Reshaping a minibinder against a TetR-type regulator

The starting design was a 94-residue helical minibinder that laid its first two helices against the target, the C-terminal domain of a TetR-type transcriptional regulator from an unclassified Blastomonas. All structures and binding effects here were computed, and none were measured.

Target sequence: MMETRCASMMEPLSDISADSDPPRGILTKFAHAFVDALSEPEVLGLQRVASAEGFRNPEIADIFFSCGHDTAYDHLANYLVTISDPSIDLATLRRWSIVFYAMIQGDAVARLVVGAAPVSKTEIDAYIDLAVGWLLDRASIPDGVVT

Starting binder: MSRRERRRREAAELISAFIANHKAGVKAILDNLDDVASNPLVIAYLEQLDEALGAMEEDFKENDGDPEIVREIQEFRRLVRALLRRIRRRRRRQ

Predicted complex (target, then binder):
């Protein structure tokens, strides 16, 4: 039941992989969907609970947050399988997906927890551009142009 | 400078910037540790960061990466793991 609710939180990611846009466009959509998911009231609610009242159910908060990340990794890795060199195994693509989302997220969670200014839209856009470029290069995925 | 050398330099700069950004996050947590150690988002962040650094380290081993960048990844990973252990000890005592 907990995993079912977690999977539905990240359900928009599965629709992205059905899109026929070029890989750069699709990876950019994955990045924005991830950023939008981090802005969901449940994630912000965890921050409010931690900051003001303490946690009533800290284990549940851990499960929701961790499951959301694992779902994002799996969805991106499964997309990458469809466009990458067949010699690159799923485990490798999943590891690269972890790095991809870490680049996009940056220190946003640390800023949230300590009450610092949030990552600006300009910073987020820069992180996304870097992460998308890195992943396309790392996986040797053509950017929709002749190689 | 060759195309290969330029691409290698650009990749190294990206990795160093990634590490520098997360070092700032880890420092912020450490500076506020008493206030934030019980927050489950702290452990989740550090665990995910450790996983990302491990993926970078493994990728470097597979692709003959710059030894100075490898050392930087390994050093930062040790700091992240040490902080995780410290936080986990505090939670057991509470």

On the binder's first helix, L14 rested against the target's L130 and W134, and F18 against A102 and M103. On its second, L41 and Y45 covered a hydrophobic patch around the target's V109, A110 and V113, while E58, D59 and E62 paired with the target's arginines R95 and R138. This design was the first baseline, and every substitution below was made in the binder.

The first candidate combined L41→F and D59→L, and predicted affinity fell far below the baseline. L41 had touched the target's Q47 and V113, while D59 had formed a hydrogen bond with W96 and a salt bridge with R138. The candidate could not be placed reliably, leaving open whether the added bulk or the lost polar contacts mattered more.

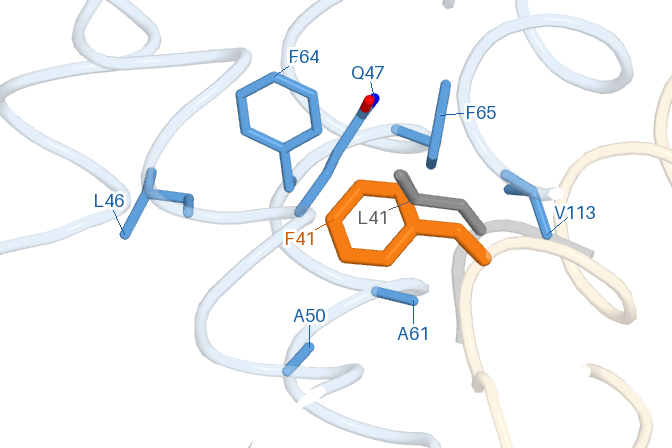
L41→F near the target's Q47, F65 and V113, with the old side chain gray, the new one orange and target residues blue. Each close-up shows one of several predicted models, with close polar atoms joined by dashes; only those that persist from model to model count as bonds in the text.

The predicted affinity conferred by L14→N, F18→Y, L41→W and R91→K trailed the baseline by a wide margin. R91 had no stable contact, but the other three were hydrophobic interface residues. No dependable complex emerged. Putting polar groups at 14 and 18, against largely nonpolar target surface, may have been costly, as may the large ring at 41.

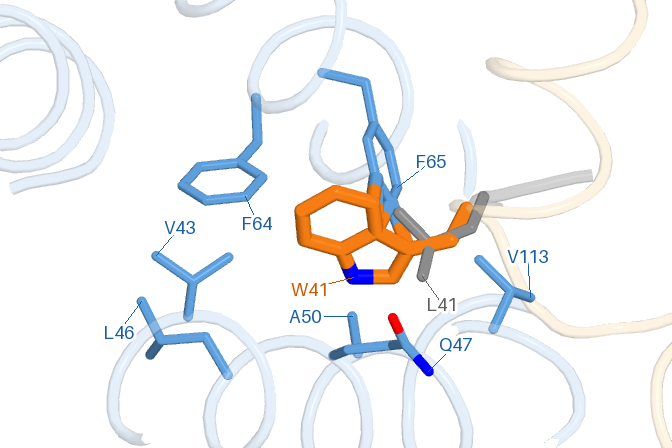
L41→W beside the target's L46, Q47, F65 and V113.

The variant with R7→M, L14→M, F18→H and L41→M was seemingly a much weaker binder when modelled, and its position was uncertain. R7 had only grazed the target's D137. Methionine kept 14 and 41 hydrophobic, but it is more flexible than leucine, and histidine offered a smaller, more polar ring to the target's A102 and M103.

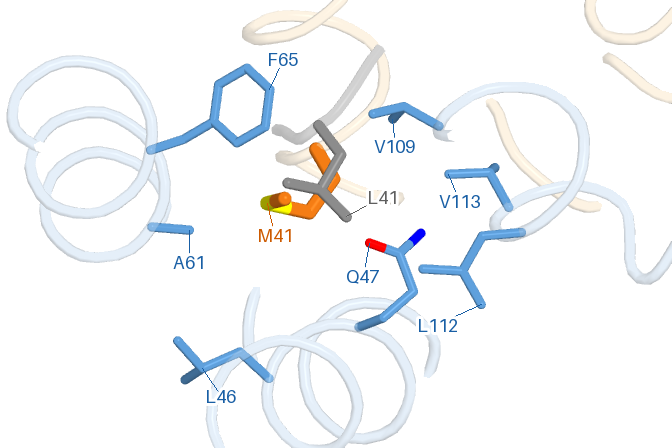
L41→M among the target's L46, Q47, F65 and V113.

G25→S with A28→L brought a steep decline in predicted affinity. G25 had lain close to the target's D107 and A110, and A28 against V114. Both replacements were larger, so crowding is plausible, though there was no trustworthy structure to confirm it.

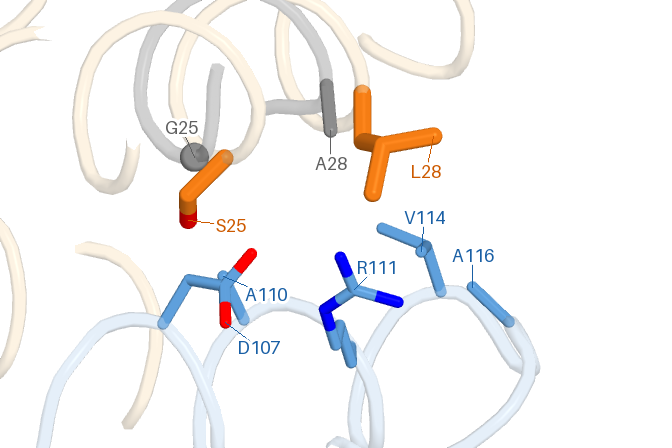
A28→L and G25→S facing the target's D107, A110 and V114.

With R7→H, E10→D and E51→I, predicted affinity exceeded the baseline. H7 settled against the target's D137, while position 10 still made no lasting contact. I51 met the target's I98 as glutamate had, but with a hydrophobic side chain that probably suited it better. The binder's A55 also reached I98, and its N63 lost a hydrogen bond to R138. All three substitutions entered the baseline.

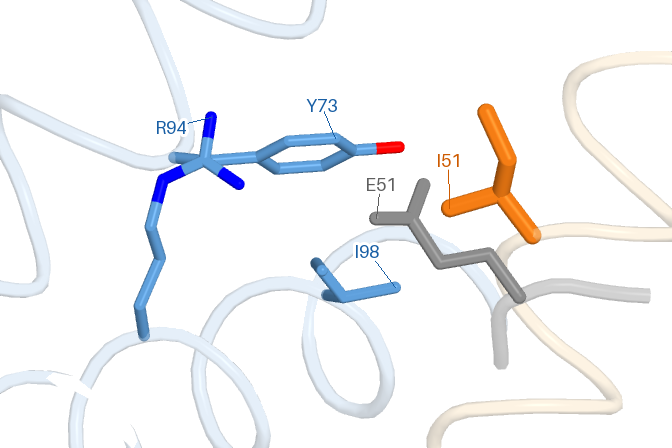
E51→I next to the target's Y73, R94 and I98.

Modelled with R3→A, A55→R and E62→D, the candidate appeared to bind far more weakly and had no clear placement. R3 had lacked a regular partner, but A55 had nestled against the target's R95 and I98, and E62 had formed a salt bridge with R95. Arginine at 55 would bring bulk and like charge toward R95, and aspartate would shorten the reach of 62.

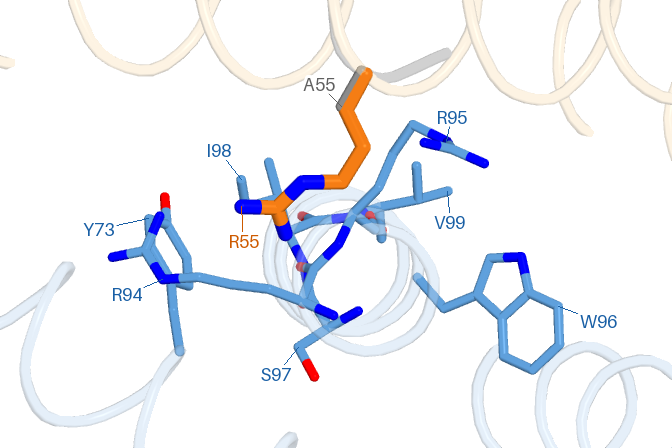
A55→R, laid onto the earlier design's pose, near the target's R94, R95 and I98.

Predicted affinity dropped sharply with N39→P, Y45→Q, A55→G and E62→Y, and the complex could not be modelled with any certainty. N39 had touched the target's V113, and Y45 had covered V109 and A110. The set removed that aromatic cover along with the methyl group at 55 and the acid paired with the target's R95, so several explanations fit.

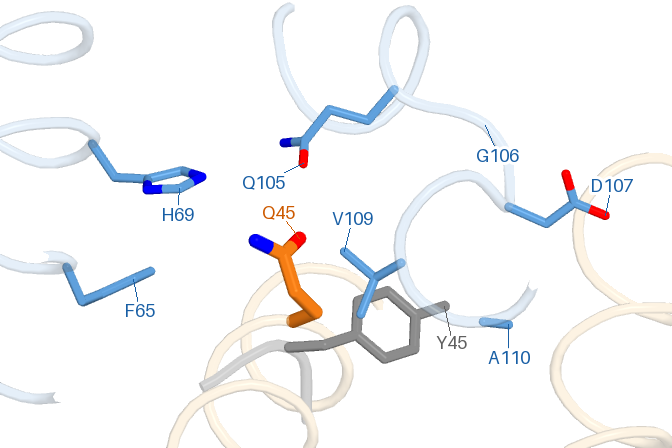
Y45→Q near the target's F65, V109 and A110.

The affinity computed for I29→M, L41→I and I43→R trailed the baseline. M29 added the target's V113 to its contact with A110, I41 reached L46 and A61 as well as Q47, and position 43 still only brushed the target's D62. The first helix gained contacts near its start, but the binder's N21 and H22 lost hydrogen bonds to the target's backbone, which may have outweighed the extra packing.

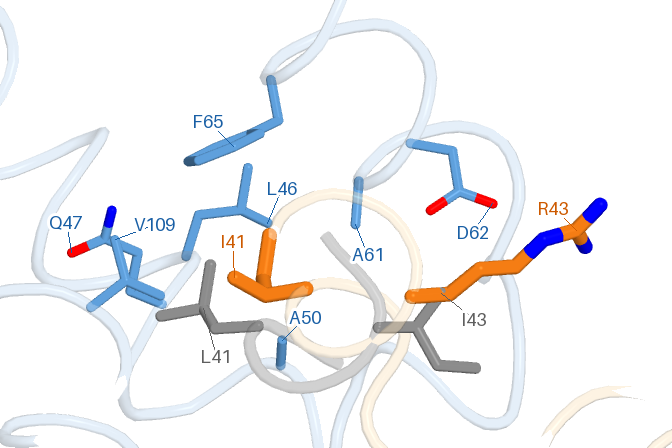
L41→I and I43→R near the target's L46, Q47, A61 and D62.

The candidate carrying I43→R, Y45→V and E58→Y looked much weaker in the predictions. R43 now formed a salt bridge with the target's D62, and Y58 lay against R95 as glutamate had. V45 touched the target's F65 and V109 but gave up A110. The binder's N21, I29 and N39 also lost contacts, suggesting a loosening that the salt bridge could not offset.

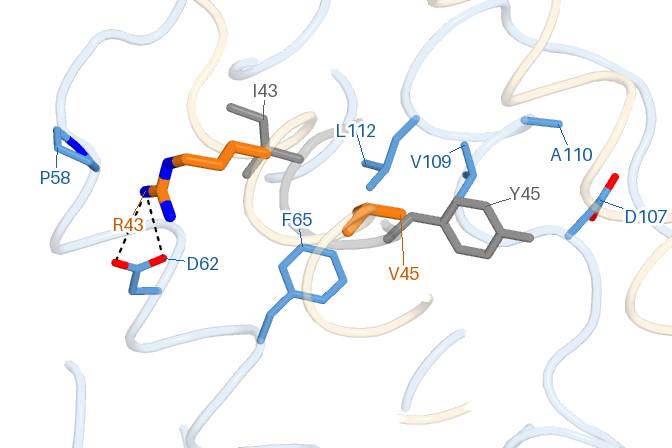
Y45→V and I43→R with the target's D62, F65, V109 and A110.

Y45→N with A55→S produced a large decline in predicted affinity and no credible complex. Both put small polar groups where the binder had met hydrophobic side chains, the target's V109 and A110 at one site and I98 at the other. Glutamine, valine and asparagine at 45 had now all appeared in poor candidates, hinting that the broad ring mattered, although none was tested alone.

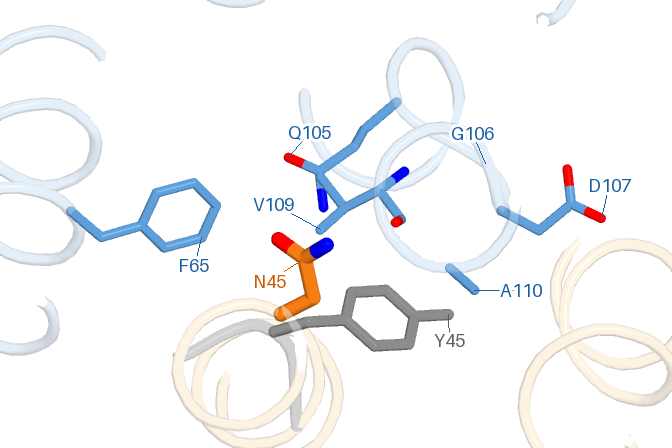
Y45→N, laid onto the earlier design's pose, near the target's F65, V109 and A110.

The predicted affinity conferred by A11→G, H22→N, A44→G and D59→T surpassed the baseline. T59 traded aspartate's salt bridge for packing against the target's W96 and W134, with a backbone hydrogen bond to R138. A compact, partly nonpolar side chain may suit those tryptophans. The rest did not explain the gain: G11 stayed marginal, G44 eased away from the target's F65, N22 lost histidine's hydrogen bond to A102, and the binder's N21 let go of G106 and D107. All four were carried forward.

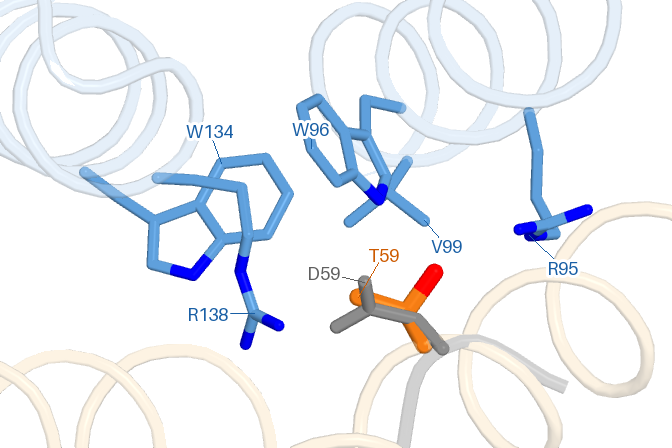
D59→T among the target's W96, W134 and R138.

The variant with I51→S, M56→Q and E62→P was modelled as a far weaker binder, with no settled position. I51 and M56 had covered the target's I98 and V99, which polar replacements would probably do poorly. Proline also removed the salt bridge to the target's R95 and could have disturbed the helix.

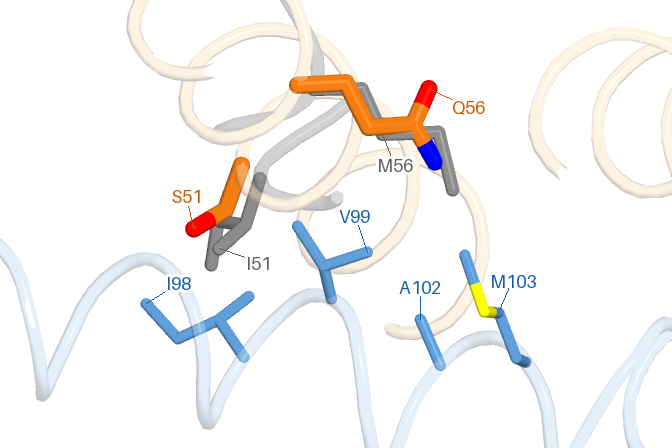
M56→Q and I51→S opposite the target's I98, V99 and M103.

A17→R with N21→G improved predicted affinity. A17 had made no consistent contact, whereas the longer R17 lay against the target's Y127 and hydrogen-bonded to the backbone of M103. G21 gave up asparagine's hydrogen bond to Y127, perhaps making room for the arginine. The binder's N22 gained a hydrogen bond to the backbone of G106, and Y45 spread onto F65 and V113, while binder residues V36, P40 and V42 lost contacts. The pair joined the baseline.

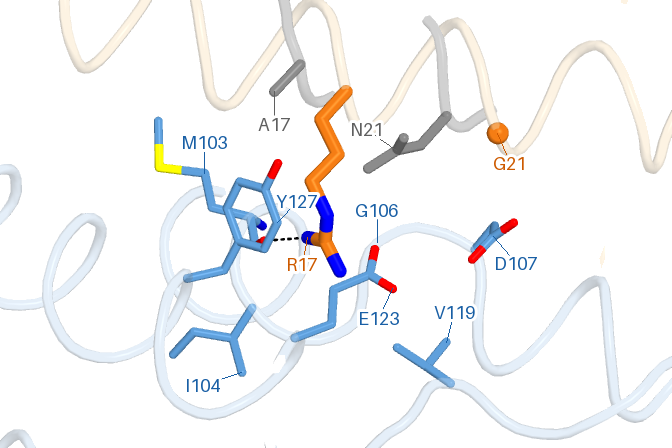
A17→R and N21→G near the target's M103, D107 and Y127.

With H7→K, S38→H and N63→D, predicted affinity roughly equalled the baseline. K7 lost histidine's hydrogen bond to the target's W134 backbone and came near the like-charged R24, while position 38 stayed out of contact. D63 turned a hydrogen bond with the target's R138 into a salt bridge, and the binder's T59 gained a hydrogen bond to R95. Gains and losses may have cancelled, and the baseline stood.

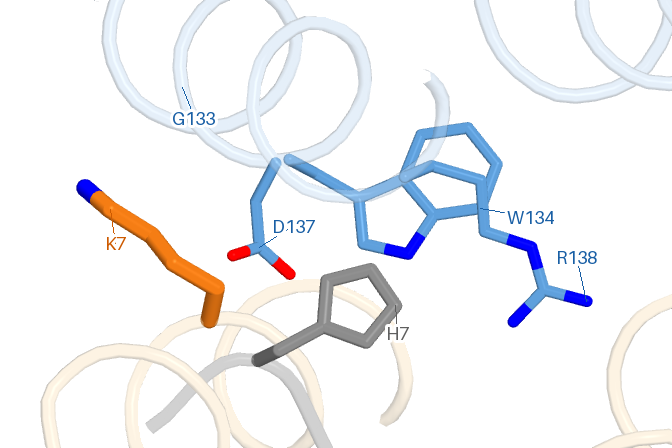
H7→K beside the target's G133, W134, D137 and R138.

The candidate with E13→F, P40→L, A52→S and N63→T seemed about the same as the baseline in modelled binding. F13 gained packing against the target's Y127 and L130, L40 met P58 as proline had, and S52 remained peripheral. Both T63 and T59 were left without hydrogen bonds to the target's R138, possibly offsetting the new ring. None of the four was kept.

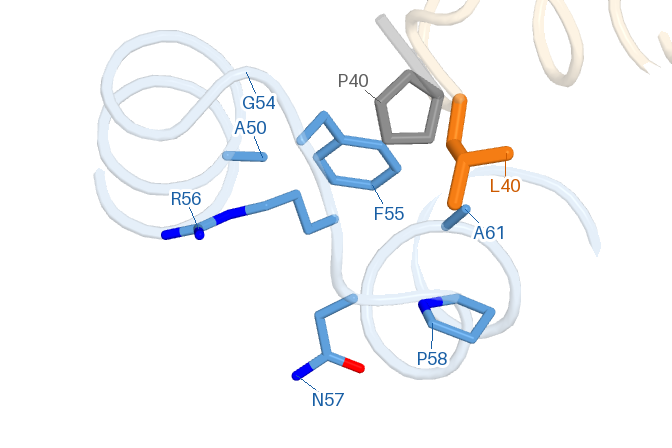
P40→L near the target's F55, P58 and A61.

The best design therefore carried R7→H, E10→D, A11→G, A17→R, N21→G, H22→N, A44→G, E51→I and D59→T. It was predicted to bind far better than the start, with a confidently modelled interface.

Final binder: MSRRERHRRDGAELISRFIAGNKAGVKAILDNLDDVASNPLVIGYLEQLDIALGAMEETFKENDGDPEIVREIQEFRRLVRALLRRIRRRRRRQ

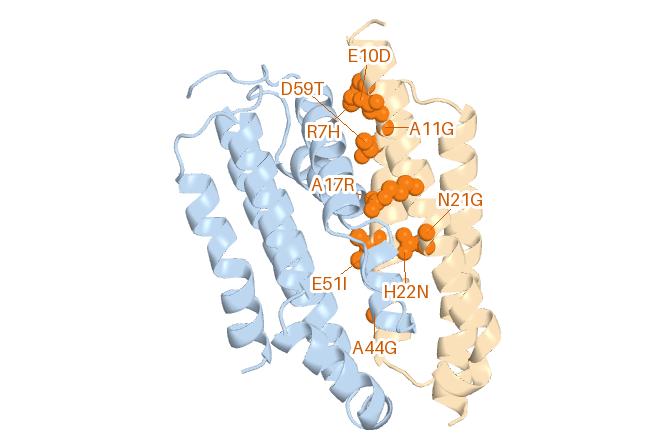
The whole final complex, with the target pale blue, the binder pale orange and side chains that differ from the start as orange spheres.

Because substitutions came in groups, the lessons for single positions are inferences. The predictions favor a hydrophobic centre on the binder: L14 and F18 over the target's A102, M103 and L130, L41 against A50 and F65, and the ring of Y45 across F65, V109, A110 and V113. They also favor nonpolar I51, A55 and M56 against the target's I98 and V99, and a compact T59 by its tryptophans.

Around that centre, they favor binder side chains that can hydrogen-bond to the target's backbone, namely H7, R17 (with glycine at 21) and N22, along with E62 to pair with the target's R95 and R138. They argue against polar replacements at the hydrophobic positions, swapping out L41, shrinking Y45, or adding bulk at 25, 28 and 55.